# A two-helix minibinder on a type VI secretion protein

The surface this binder covers on its target, a type VI secretion protein, is mostly helical. Valine, leucine and methionine side chains form a nonpolar patch, with charged and polar residues around it on helices and loops.

Target sequence: MVDKDILKKRLEAANFISNNGRVLRTINVLRYKYSELKSVESVVAMDGVEKWEFLDCVNYLTEERYIRLRDIATKNEVLELSQDVNYRNLEAKLTSKGIKLLARGIIDDMVEV

Starting binder, 69 residues: QSLIERIKESIKDRTDEYNSLEKEYNEYKEENGDDDDDEIDEEFKSLLSWLESEIRFAKKVLRSVEALN

Co-folded model of the target and the binder:
């Protein structure tokens, strides 16, 4: 019998991998233009992605430099999500590395493309 | 310009790119049909497949955004 805690952790990891791809591809719909994070969140929420899952994905994709974040109003780049940053004020765009990932020019096991 | 209009514009742009690339591929095949260059042929097919996938996904996102409104 499989331990339920182990199975739950495996499911959460699989969701993270799938959700990373879902978020990245959603941002890519507008390609080289910025998409507001609240809009991206609303789209992926229709696929069952919870807010905490979405923010985990944005954090990962930003740290790996697959996406670039900036403040909608000031246009200043934001290098990371922090508790001092209201993500609803941010927009995201794919970097060249993110484009390479979607085109399978690089492989990241944590992102299902 | 609304989000829906921006997504529709992106879909149109990608569709135009697909059609243009498909035309280039057909011209390549007519000029090189018997002169086999499998690598170039496969590159065309890969790019067309990738564009089609992007269009399909963008249309799914459009439907999702429209359902939210």
């Amino acid at each position: 019998m499989v331990d339920k805690d182990i199975l739950k952790k495996r499911l959460e990891a699989a969701n993270f991998i799938s959700n990373n791809g879902r978020v990245l591809r959603t941002i890519n719909v507008l390609r080289y233009k910025y998409s507001e994070l609240k809009s991206v969140e609303s789209v992926v929420a229709m696929d069952g992605v919870e807010k905490w899952e979405f923010l985990d994905c944005v954090n990962y994709l930003t740290e790996e430099r697959y996406i670039r974040l900036r403040d909608i109003a000031t246009k200043n780049e934001v290098l990371e999500l922090s508790q001092d940053v209201n993500y609803r004020n941010l927009e995201a765009k794919l970097t060249s590395k993110g484009i390479k990932l979607l085109a399978r020019g690089i492989i990241d096991d944590m992102v299902e493309v | 310009q609304s989000l829906i209009e921006r997504i529709k514009e992106s879909i149109k742009d990608r569709t135009d790119e697909y059609n243009s690339l498909e035309k280039e591929y057909n011209e390549y095949k007519e000029e090189n049909g018997d002169d086999d260059d499998d690598e170039i042929d496969e590159e065309f097919k890969s790019l067309l497949s990738w564009l089609e996938s992007e269009i399909r996904f963008a249309k799914k996102v459009l439907r999702s955004v429209e359902a939210l409104n």

All structures and changes in binding described here are predictions, not measurements. Each round modifies the baseline, the best design so far.

## Round 1: tryptophan 50 to tyrosine, glutamate 54 to glutamine

Once both substitutions are introduced, the predicted interaction weakens. Tyr50 keeps tryptophan's contact with target Ala103 and adds Leu102. Glu54 bonded to target Asn28 and formed a salt bridge with Arg31, whereas neutral Gln54 only hydrogen-bonds to Arg31. Binder Glu17 also loses its bridge to Arg31, and binder Arg14 its bond to target Val29. Lost charge pairing may be responsible.

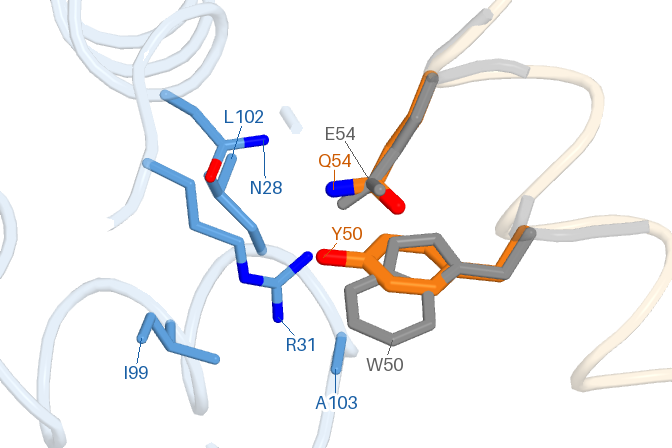
Tryptophan 50 to tyrosine and glutamate 54 to glutamine (old side chains gray, new orange) near target Asn28, Arg31, Leu102 and Ala103 (blue). The close-ups each come from a single predicted structure, whose polar contacts are dashed; some don't hold up in repeat predictions, and the text doesn't count them.

## Round 2: arginine 14 to phenylalanine, phenylalanine 57 to threonine

This variant's modelled binding falls far below the baseline's, and it cannot be placed reliably on the target. Arg14 hydrogen-bonded to the backbone of target Asn28 and Val29, while Phe57 lay against target Arg25, Thr26 and Val29. Each helix may have lost an anchor.

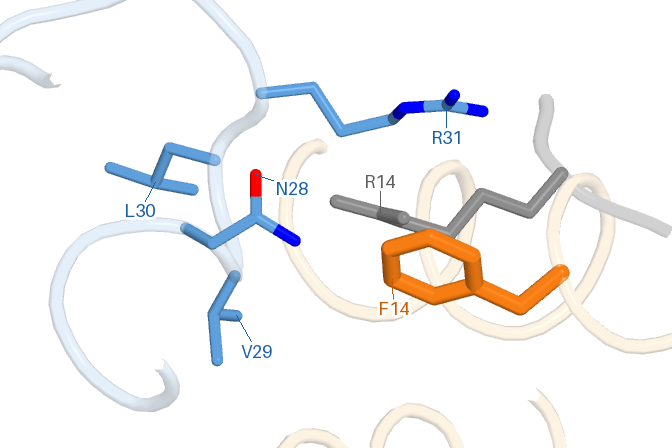
Arginine 14 to phenylalanine, with target Asn28, Val29, Leu30 and Arg31.

## Round 3: arginine 14 to tryptophan, serine 64 to isoleucine

In silico, this pair should lower affinity. Trp14 rests on target Asn28 and Arg31 without arginine's backbone bonds, and binder Glu54 switches its salt bridge from target Arg31 to Arg25. Ile64 presses on target Val43 and Met46, which serine only grazed, but the extra packing apparently cannot compensate.

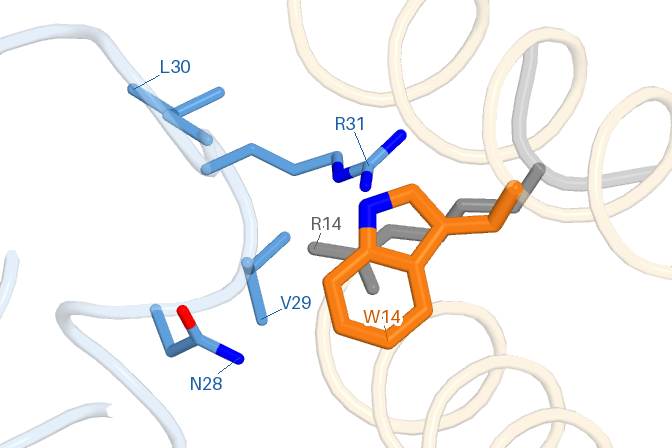
Arginine 14 to tryptophan, with target Asn28, Val29, Leu30 and Arg31.

## Round 4: arginine 6 to methionine

Predicted affinity increases. Met6 keeps arginine's contact with target Leu30 but gives up a hydrogen bond to the target's Tyr34 backbone, while binder Gln1 gains one to target Lys33. A flexible, uncharged chain plausibly suits a leucine neighbour with positive charges nearby. Met6 joins the baseline.

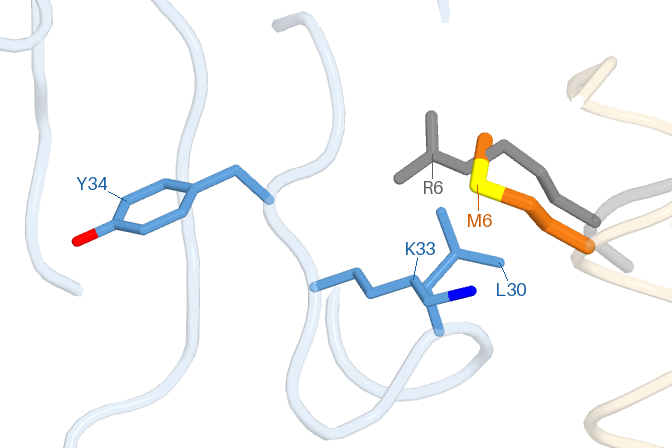
Arginine 6 to methionine, with target Leu30, Lys33 and Tyr34.

## Round 5: arginine 14 to phenylalanine, phenylalanine 57 to threonine, with Met6

Once this pair is added to the new baseline, the computed interaction weakens sharply, again with no dependable binding arrangement. Met6 seemingly cannot offset removing both Arg14's hydrogen-bonding group and Phe57's ring.

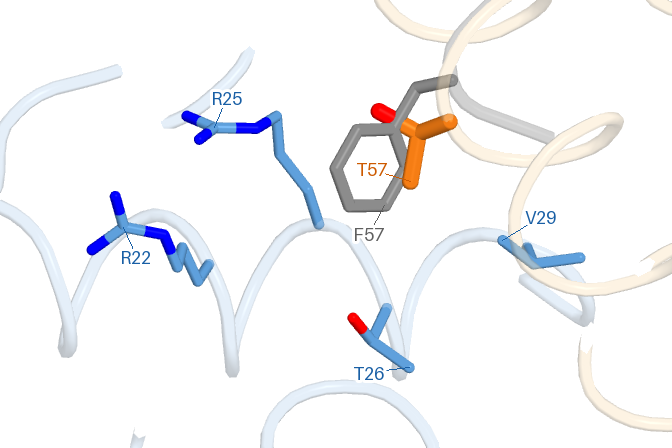
Phenylalanine 57 to threonine, with target Arg22, Arg25, Thr26 and Val29.

## Round 6: glutamate 17 to isoleucine, alanine 67 to leucine

The variant's predicted binding roughly parallels the baseline's. Ile17 forfeits the salt bridge to target Arg31, while Leu67 settles against target Met46, which alanine hardly reached. Binder Arg14 shifts its packing from target Arg31 to Val29. Loss and gain may cancel, and neither substitution is kept.

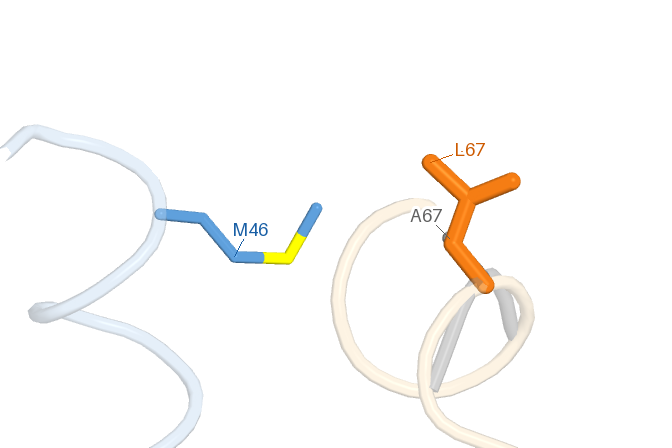
Alanine 67 to leucine, with target Met46.

## Round 7: arginine 14 to glutamine, leucine 68 to tyrosine

In silico, these substitutions should reduce affinity. The shorter Gln14 touches target Arg31 but makes neither backbone bond. Tyr68 keeps leucine's contact with target Met46 and loses Ser42, and binder Ala58 comes off target Val29. Either substitution could be at fault.

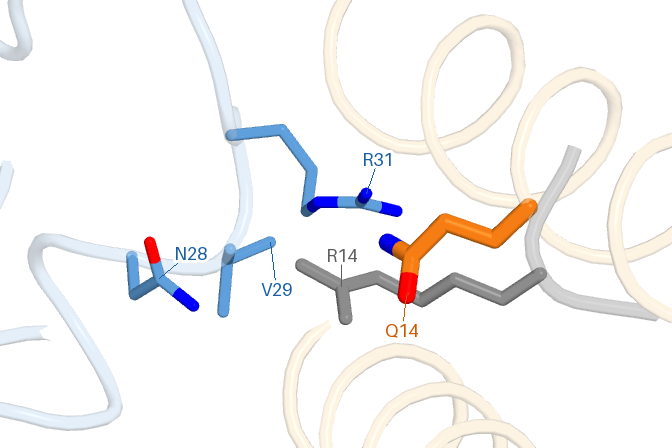
Arginine 14 to glutamine, with target Asn28, Val29 and Arg31.

## Round 8: leucine 47 to phenylalanine

Modelled affinity decreases. Neither side chain makes lasting contact with the target. Binder Gln1's bond to target Lys33 disappears, but it also did so in round 6 with no net penalty, so the contacts leave this result unexplained.

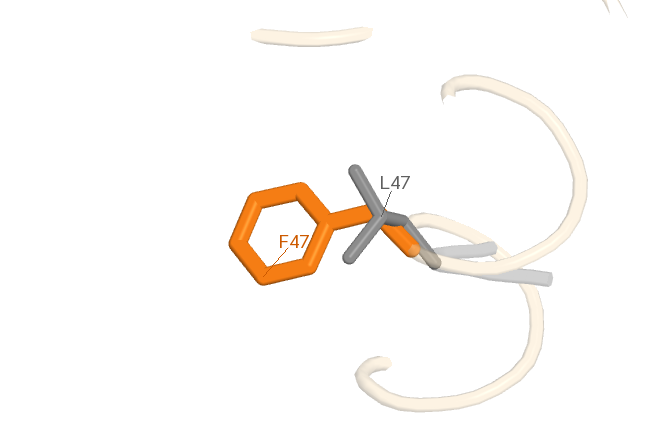
Leucine 47 to phenylalanine, with no target residue close enough to draw.

## Round 9: alanine 58 to methionine

Once methionine is introduced, the predicted interaction weakens greatly. Both side chains touch target Val29, but binder Glu17 now loses its bridge to target Arg31. There is probably little room here, and a long side chain may push the helices out of position.

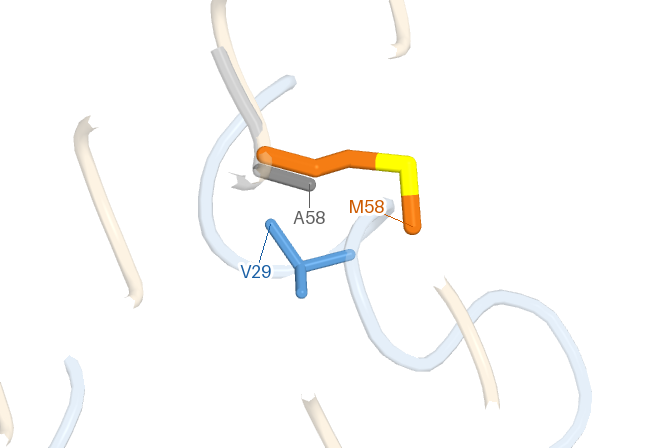
Alanine 58 to methionine, with target Val29.

## Round 10: leucine 3 to glutamate

The variant's computed binding badly underperforms the baseline's. Leu3 only brushed target Leu30 and Ser39, whereas Glu3 hydrogen-bonds to Ser39. That bond may not repay the cost of drawing a charge out of water beside the nonpolar patch.

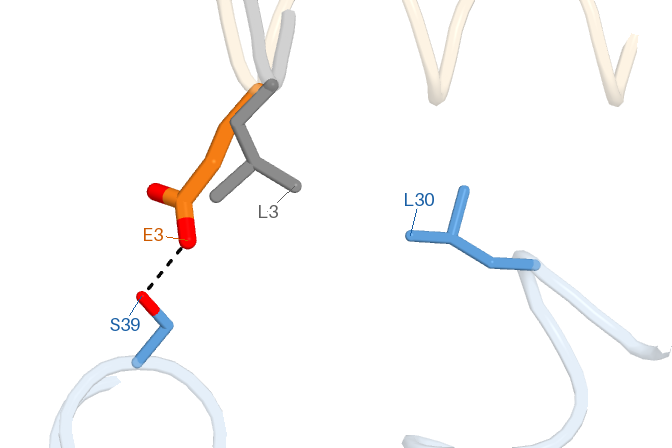
Leucine 3 to glutamate, with target Leu30 and Ser39.

## Round 11: glutamate 17 to methionine, lysine 60 to proline

In silico, the pair should lower affinity. Glu17's salt bridge to target Arg31 and Lys60's to target Asp47 both vanish, and neither replacement holds a contact. Proline, lacking a backbone NH, may also distort the second helix.

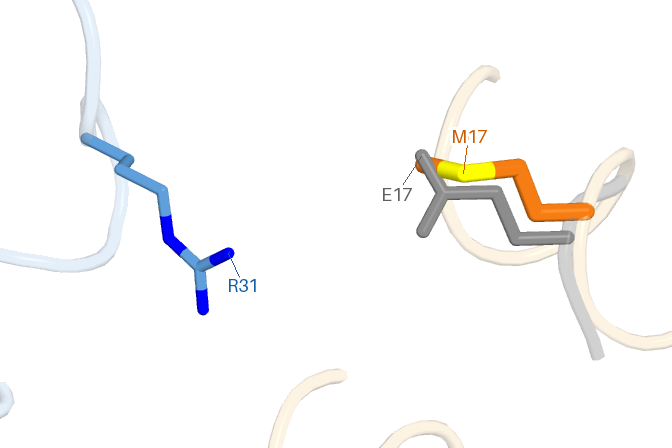
Glutamate 17 to methionine, with target Arg31.

## Round 12: phenylalanine 57 to glutamate, alanine 58 to valine

Predicted affinity drops steeply, leaving no trustworthy model of the complex. Both original residues covered target Val29. Glutamate brings a charge to that nonpolar spot and valine adds branched bulk, so both could contribute.

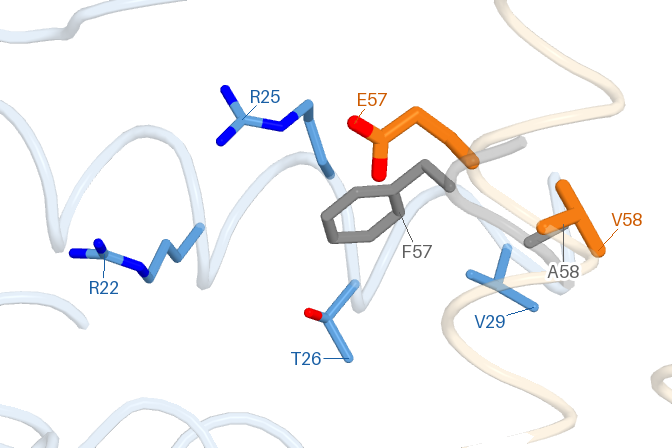
Phenylalanine 57 to glutamate and alanine 58 to valine, with target Arg22, Arg25, Thr26 and Val29.

## Round 13: tryptophan 50 to isoleucine, phenylalanine 57 to tyrosine

Once both are introduced, the modelled interaction strengthens. Tyr57 preserves the ring's packing on target Arg25, Thr26 and Val29, and adds hydrogen bonds to Thr26 and the Arg22 backbone. Ile50 trades target Leu102 for Arg104 while keeping Ala103. Tyrosine's hydroxyl is an appealing explanation, but its share is not isolated. Both substitutions enter the baseline.

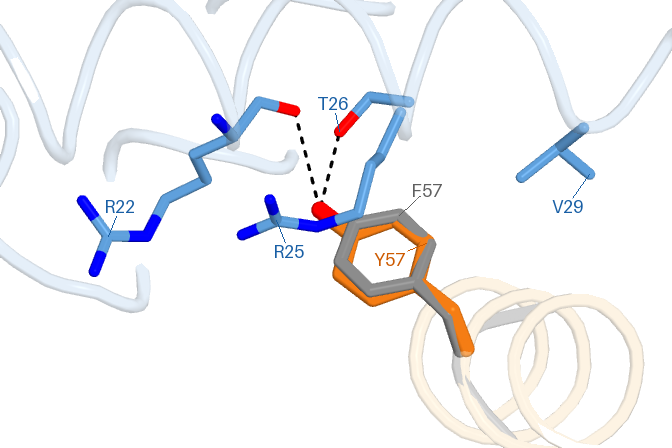
Phenylalanine 57 to tyrosine, with target Arg22, Arg25, Thr26 and Val29.

## Round 14: glutamate 17 to serine, glutamate 54 to arginine

This variant's predicted binding trails the baseline's by a wide margin, and its placement is uncertain. Glu17 paired with target Arg31, and Glu54 hydrogen-bonded to target Asn28. Removing both acids and adding a positive charge likely makes this arginine-rich surface repulsive.

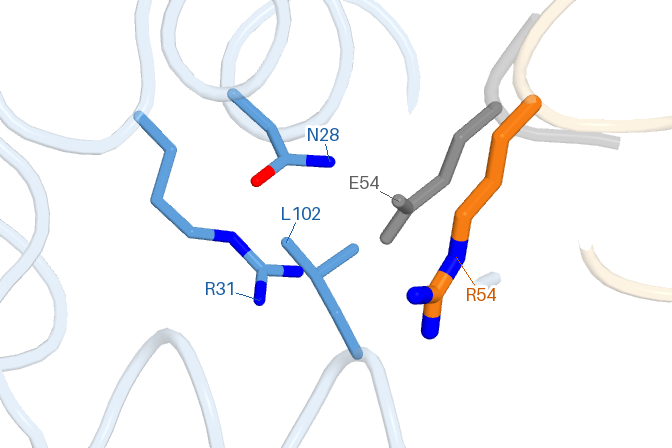
Glutamate 54 to arginine, with target Asn28, Arg31 and Leu102.

## Round 15: glutamate 54 to glutamine

In silico, this substitution alone should lower affinity. Glu54's hydrogen bond to target Asn28 fades to a glancing contact. The two side chains are similar in size, suggesting that the negative charge matters, as round 1 hinted.

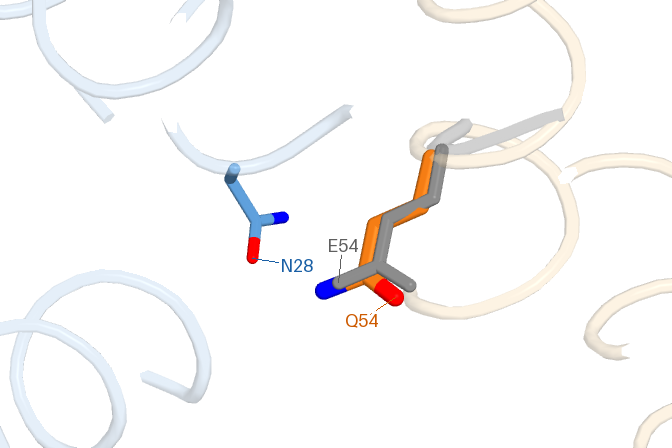
Glutamate 54 to glutamine, with target Asn28.

## Round 16: valine 65 to phenylalanine

Computed affinity decreases. Valine just skimmed target Val43, whereas Phe65 lies against Val43 and Ser39. Binder Leu68 loses target Ser42, however, so the ring may wedge the end of the helix away.

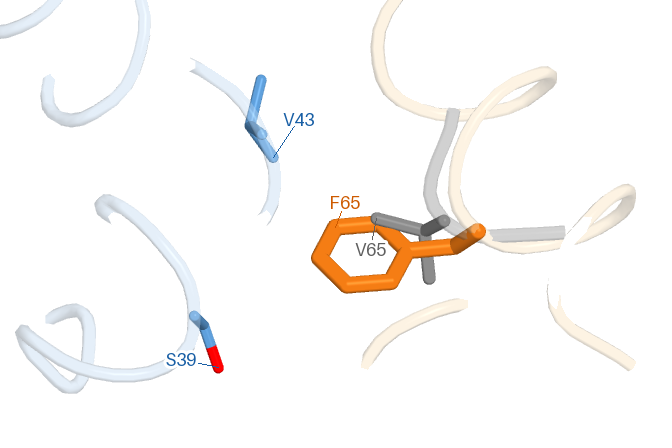
Valine 65 to phenylalanine, with target Ser39 and Val43.

## Round 17: tyrosine 57 to threonine

Once threonine is introduced, the predicted interaction weakens. Thr57 touches only target Arg25, losing tyrosine's hydrogen bonds and its packing on Thr26 and Val29. A hydroxyl seems insufficient without the ring's reach and surface.

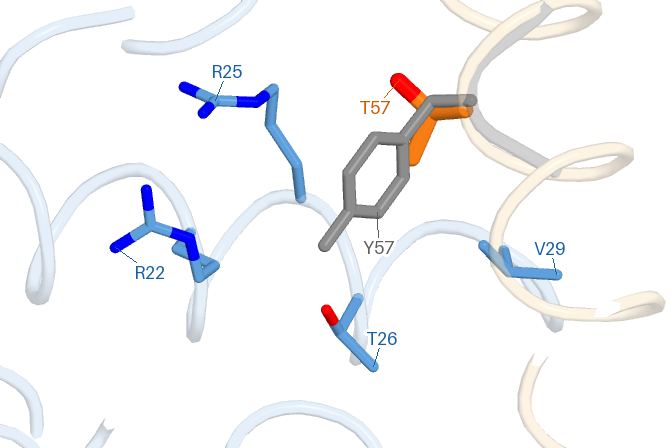
Tyrosine 57 to threonine, with target Arg22, Arg25, Thr26 and Val29.

## The resulting design

The best design is the round 13 baseline, carrying Met6, Ile50 and Tyr57. It is predicted to bind far better than the starting design, with a confidently modelled interface.

Final binder: QSLIEMIKESIKDRTDEYNSLEKEYNEYKEENGDDDDDEIDEEFKSLLSILESEIRYAKKVLRSVEALN

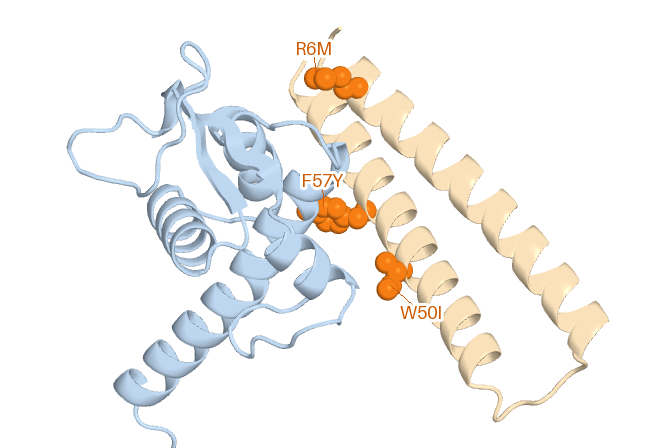
The whole final complex, with the target pale blue, the binder pale orange and side chains that differ from the start as orange spheres.

## What this target wants

The predictions favor close nonpolar cover of target Val29 by binder Ile7, an aromatic ring at 57, a small residue at 58 and Val61. Tyrosine at 57, tested together with Ile50, adds hydrogen bonds to that packing. On either side, binder Met6 meets target Leu30, and binder Leu68 meets target Met46.

Among polar positions, they favor binder Arg14 bonding to the target backbone, despite the like charge of target Arg31, although every replacement came with a second substitution. Binder Glu54 is preferred beside target Asn28. Binder Glu17 and Lys60 complement target Arg31 and Asp47, but neither was tested alone, and Glu17 could be replaced at little net cost alongside Leu67.

The predictions disfavor extra bulk at binder positions 47, 58 and 65, glutamate at 3, loss of the ring at 57 and loss of the negative charge at 54. A new contact appears to help only when the rest of the interface can accommodate it.